# Side-chain changes in a minibinder against an SRPBCC family protein

The target is an SRPBCC family protein: MKNHDVQSVNIAASPEKVFDYIAKPENLPNWTRAFKKADQKSALLITPEGELQIDLETRVDANSGTIDWYMTMPDGTVGTAFSRVTEDGDGQAIYSFVLMAPPVPLEMVEGALSAQIGQLADELKKLQQILN

The starting design is a helical minibinder of 83 residues: MSTEEKLRELDELIERVIGRSISQFAALTQPALEGAAESIIKHMARRFGAEIVNRVLERYPTTYSIKRLREIMEDLREAIAAQ

The site includes a target helix bearing Glu107, Met108, Gly111, Ala112 and Gln119, along with the preceding loop from Pro102 to Pro105. Other target loops contribute Arg33, Ala34, Pro48, Glu49 and Asp75. The binder meets this surface mainly through its first two helices and the loop between them.

All structures and binding outcomes here are computed predictions, not measurements. Each candidate makes one change to the parent, the best design so far, and is compared with it.

## Proline in place of Ser23

The candidate with proline in place of Ser23 behaves as an improved binder in the prediction. In the first helix, serine lies against target Asp75 and hydrogen bonds to it, whereas proline has no consistent partner in this model. Elsewhere, binder Val17 gains contact with target Pro105, and binder Thr29 leaves target Arg33. Proline's restricted backbone may help position this segment, and the change is carried forward.

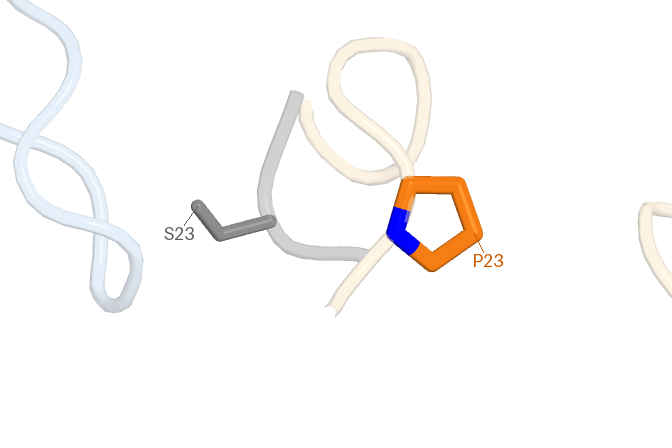
Proline in place of Ser23, with the old binder laid onto the new pose, the old side chain gray and the new one orange; target residues, blue in close-ups, are too distant to appear. Throughout, dashed lines are the polar contacts of just the one model drawn; the text follows the consensus of the predictions, so the two can differ.

## Leucine in place of Ile40

Introduced into this parent, leucine in place of Ile40 is a predicted improvement for binding. Isoleucine, in the second helix, rests against target Glu107 and Met108. Leucine keeps the Met108 contact while its backbone hydrogen bonds to that of Glu107, and binder Ala36 now reaches target Ala112. Moving the side-chain branch outward may let the helices settle together, and leucine stays in the parent.

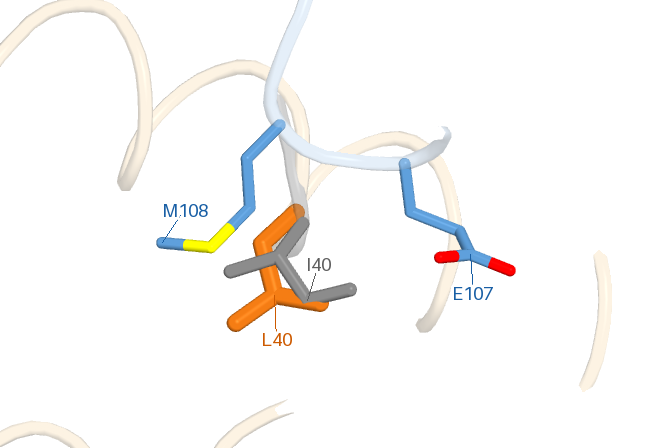
Leucine in place of Ile40, beside target Glu107 and Met108.

## Tyrosine in place of Val17

Tyrosine in place of Val17 is expected to strongly disfavor complex formation. This first-helix position trades contact with target Pro105 for contact with target Met108. The aromatic ring may be too bulky to sit where the compact valine does, so the parent keeps valine.

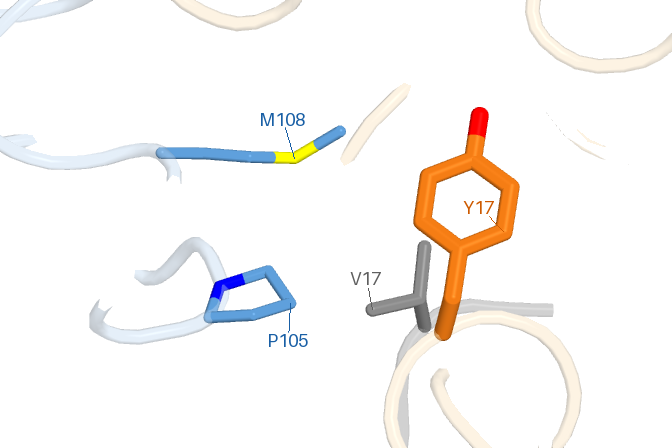
Tyrosine in place of Val17, with target Pro105 and Met108.

## Asparagine in place of Glu34

With asparagine in place of Glu34, the candidate is modelled as a better binder. Neither side chain at this second-helix position touches the target consistently, so direct contacts do not explain the gain. Removing a negative charge might help against a site with several acidic residues.

Asparagine is carried forward with Pro23 and Leu40. In the model of this new parent, binder Ser21 and Phe25 lie against target Pro105, and binder Pro23 meets target Asp75.

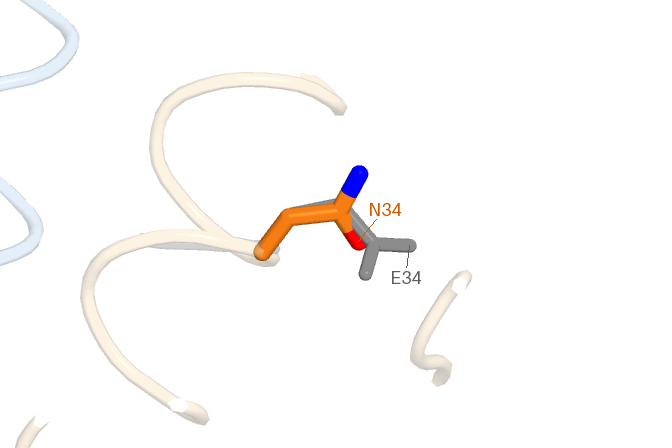
Asparagine in place of Glu34, with no target residue near enough to draw.

## Phenylalanine in place of Ala36

Phenylalanine in place of Ala36 is a large setback for predicted binding. Alanine, in the second helix, tucks against target Met108 and Ala112, while the ring meets target Met108 and Val109. New contacts form with target Gln119 and Glu49, but binder Leu13 leaves target Glu107, and binder Val17 and Ser21 leave target Pro105. The added bulk probably levers the first helix away, and alanine stays.

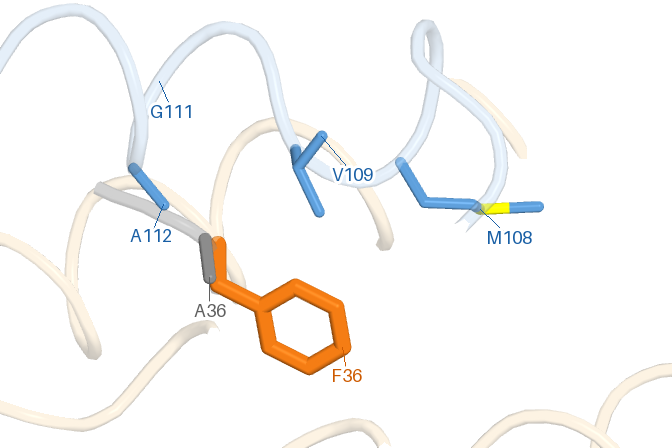
Phenylalanine in place of Ala36, among target Met108, Val109, Gly111 and Ala112.

## Arginine in place of Ser39

Arginine in place of Ser39 is predicted to disfavor complex formation. From the second helix, serine touches target Met108 and hydrogen bonds to the backbone of target Gly111. Arginine exchanges these for a salt bridge with target Glu110. The first helix also rearranges its contacts, with binder Ser21 and Phe25 leaving target Pro105. The charge pair apparently cannot replace the close fit of a small hydroxyl side chain, and the change is dropped.

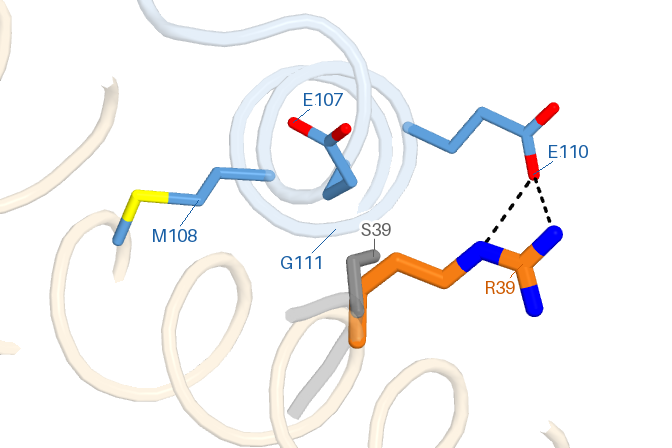
Arginine in place of Ser39, with target Glu107, Met108, Glu110 and Gly111.

## Valine in place of Thr29

The candidate with valine in place of Thr29 is computed to be a weaker binder. In the loop between the first two helices, threonine rests on target Ala34 and hydrogen bonds to target Gln119. Valine has nearly the same shape and keeps the Ala34 contact, but it lacks the hydroxyl. The missing hydrogen bond is a likely cause, and threonine is retained.

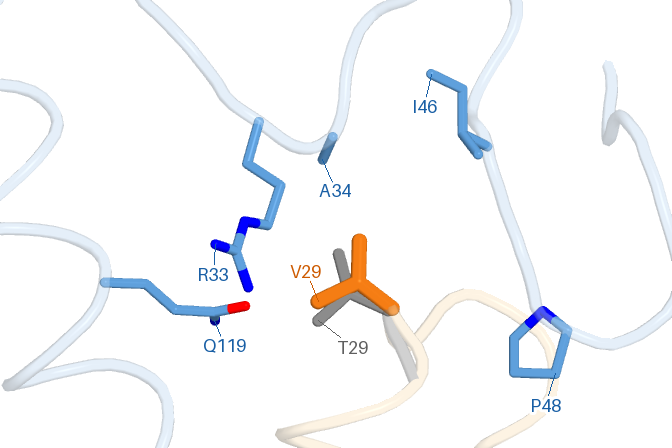
Valine in place of Thr29, near target Arg33, Ala34, Ile46, Pro48 and Gln119.

## Histidine in place of Leu13

Introduced into the first helix, histidine in place of Leu13 is a major setback for modelled binding. Both side chains lie against target Glu107, and histidine adds a hydrogen bond to it. However, the backbone bond between that glutamate and binder Leu40 disappears. The new polar contact may come at the cost of a better arrangement nearby, so leucine stays.

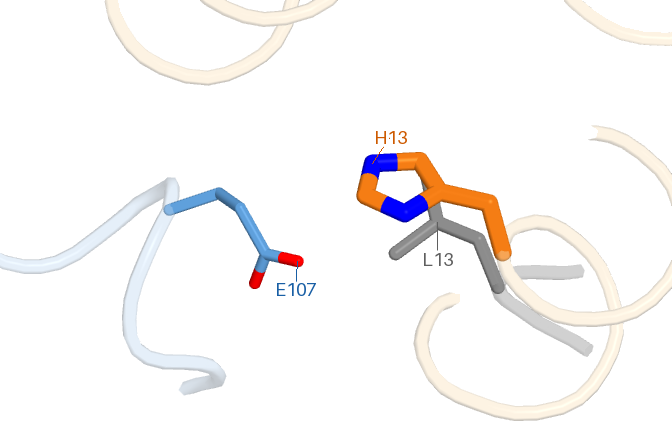
Histidine in place of Leu13, beside target Glu107.

## Methionine in place of Ala27

Methionine in place of Ala27 is expected to hinder complex formation. This first-helix alanine only grazes target Leu45, Thr47, Leu52 and Met73. Methionine makes firmer contact with Met73, and contacts appear elsewhere, but binder Leu40 loses its backbone bond to target Glu107. Filling the apparent space may shift the binder, and the change is not kept.

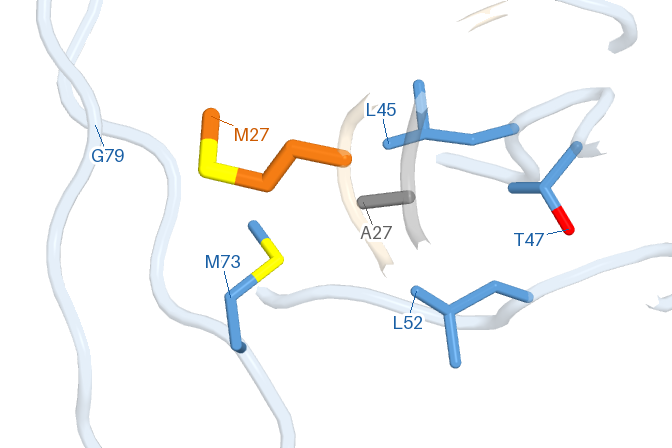
Methionine in place of Ala27, among target Leu45, Thr47, Leu52, Met73 and Gly79.

## Asparagine in place of His43

With asparagine in place of His43, the candidate is predicted to bind about as well as the parent. Either residue reaches from the second helix to target Glu107, which suggests that this contact does not need a ring. With no clear gain, the parent keeps histidine.

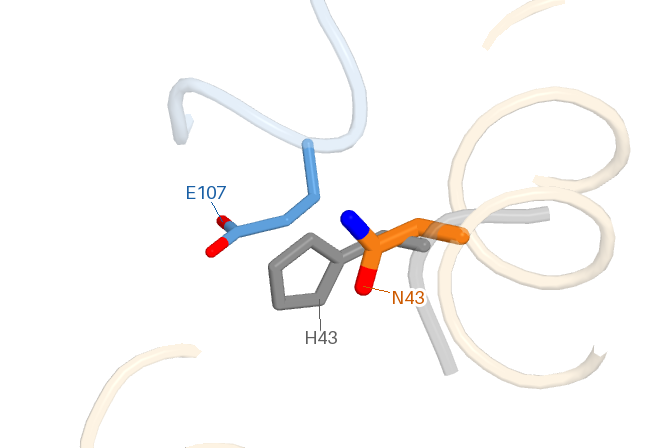
Asparagine in place of His43, next to target Glu107.

## Serine in place of Thr29

Serine in place of Thr29 is a large predicted setback for binding. It preserves the loop's hydrogen bond to target Gln119 but loses contact with target Ala34. Valine did the reverse and cost less, suggesting that threonine's branched shape matters even more than its hydroxyl. Threonine supplies both and stays.

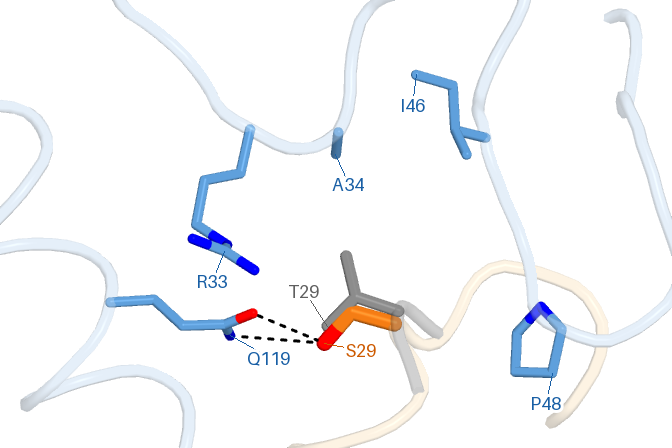
Serine in place of Thr29, near target Arg33, Ala34, Ile46, Pro48 and Gln119.

## Lysine in place of Leu40

Lysine in place of Leu40 is computed to strongly disfavor complex formation. It touches target Glu107 and Met108 and forms a salt bridge with the glutamate, but the backbone hydrogen bond is gone. Binder Val17 also leaves target Pro105, and binder Leu28 leaves target Val104. Together with the isoleucine result, this suggests that how the second helix seats matters more than charge pairing. Leucine is retained.

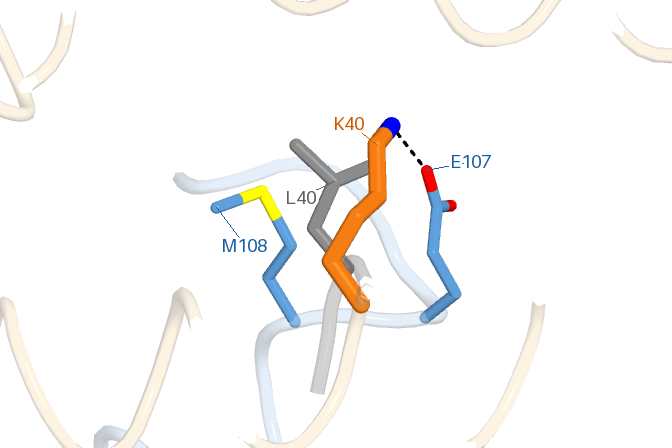
Lysine in place of Leu40, beside target Glu107 and Met108.

## Glutamine in place of Ser65

The candidate with glutamine in place of Ser65 is modelled as a much poorer binder. Serine, in the loop before the fourth helix, only brushes target Glu49, and glutamine finds no lasting partner. Farther away, binder Ser39 loses contact with target Met108 and gains a hydrogen bond to the backbone of target Glu107. The local contacts do not explain so large a loss, and serine stays.

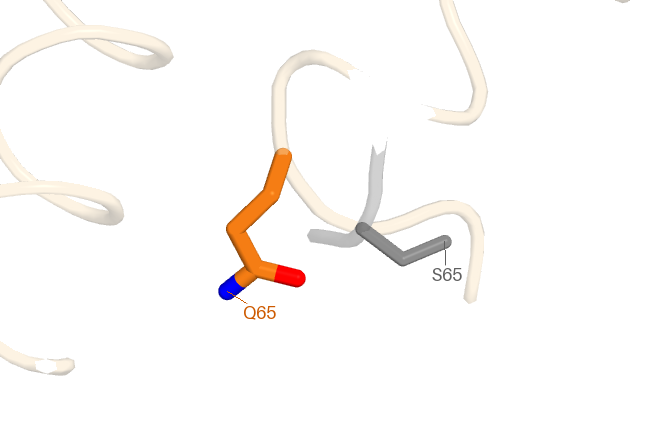
Glutamine in place of Ser65, with the old binder laid onto the new pose and no target residue close enough to show.

## Valine in place of Gln24

Introduced into the first helix, valine in place of Gln24 sets predicted binding back. Glutamine lightly touches target Asp75, Thr77 and the stretch from Pro103 to Pro105. Valine settles on Pro103, and binder Arg20 gains a salt bridge with Asp75. However, binder Ser21 and Phe25 leave target Pro105, and binder Pro23 leaves target Asp75. These losses may outweigh the gains, and the parent is unchanged.

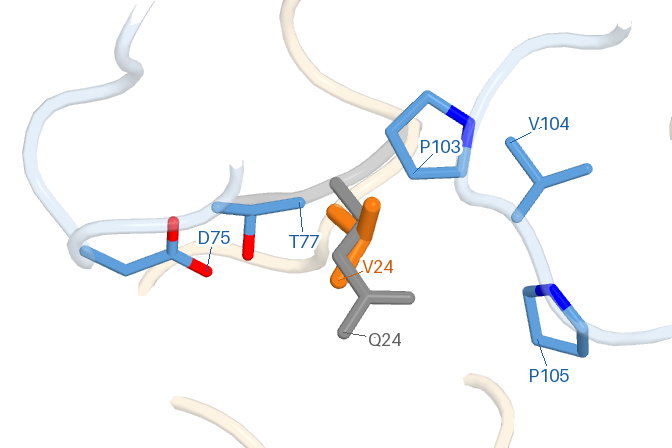
Valine in place of Gln24, with target Asp75, Thr77, Pro103, Val104 and Pro105.

## Isoleucine in place of Gln30

Isoleucine in place of Gln30 is expected to work strongly against complex formation. Both residues meet target Pro48 from the start of the second helix. Binder Ser21 loses target Pro105, while contacts form elsewhere with target Met108 and Gln119. These shifts give no clear reason for the size of the penalty, and glutamine is kept.

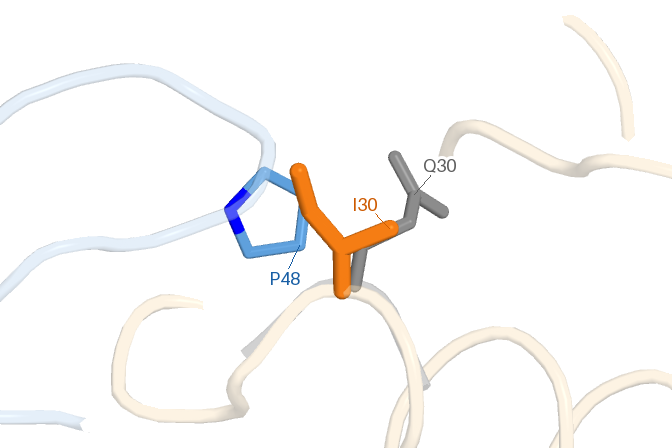
Isoleucine in place of Gln30, beside target Pro48.

## Tyrosine in place of Ala36

With tyrosine in place of Ala36, the candidate is predicted to be a severely compromised binder. Alanine fits against target Met108 and Ala112, but the tyrosine candidate cannot be placed reliably on the target, so its contacts are uncertain. As with phenylalanine, there is probably too little room for a ring, and alanine stays.

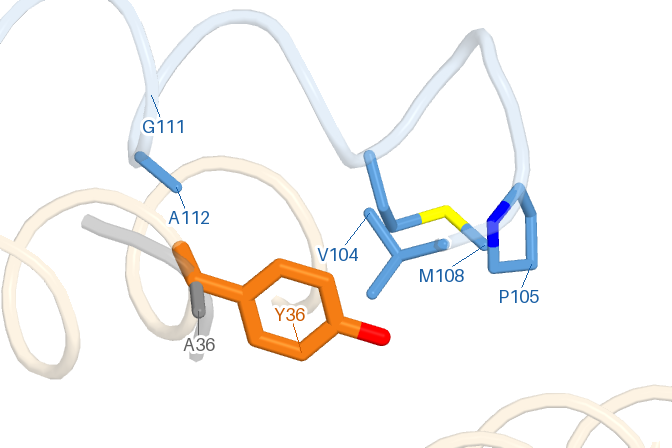
Tyrosine in place of Ala36, with target Val104, Pro105, Met108, Gly111 and Ala112.

## The best design

The best design carries proline in place of Ser23, asparagine in place of Glu34 and leucine in place of Ile40. It is predicted to bind far better than the start, and its interface is modelled with confidence.

Its sequence is: MSTEEKLRELDELIERVIGRSIPQFAALTQPALNGAAESLIKHMARRFGAEIVNRVLERYPTTYSIKRLREIMEDLREAIAAQ

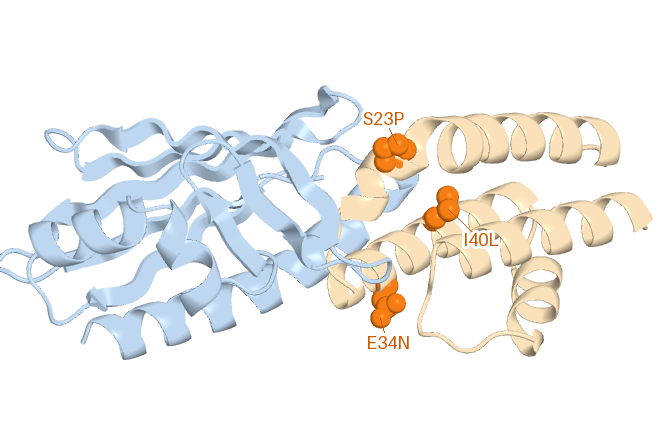
The whole final complex, with the target pale blue, the binder pale orange and the side chains that differ from the start as orange spheres.

## What this target wants from a binder

Against the target helix, the predictions favor a close fit. Binder Ala36 offers a small surface to target Met108 and Ala112, and binder Ser39 hydrogen bonds to the backbone of target Gly111. Leucine is preferred at binder positions 13 and 40, beside target Glu107, while position 43 accepts histidine or asparagine. Binder Arg16 forms a salt bridge with the same glutamate, although no candidate tests its value.

Along the target loop from Pro102 to Pro105, the modelled contacts are largely nonpolar, including those of the binder's compact Val17 and its untested Phe25 and Leu28. Binder position 29 does best with threonine, which combines contact with target Ala34 and a hydrogen bond to target Gln119. The predictions also favor binder Gln30 against target Pro48, along with binder Pro23 and Asn34.

The changes to avoid, by these predictions, are aromatic rings at binder positions 17 and 36, histidine at 13, and long positive side chains at 39 and 40, even though these form salt bridges. Binder Gln24, Ala27 and Ser65 make only light contact, yet the replacement tried at each lowers predicted binding. Overall, the predictions favor preserving the fit around target Pro105, Glu107 and Met108 over adding a contact that disturbs it.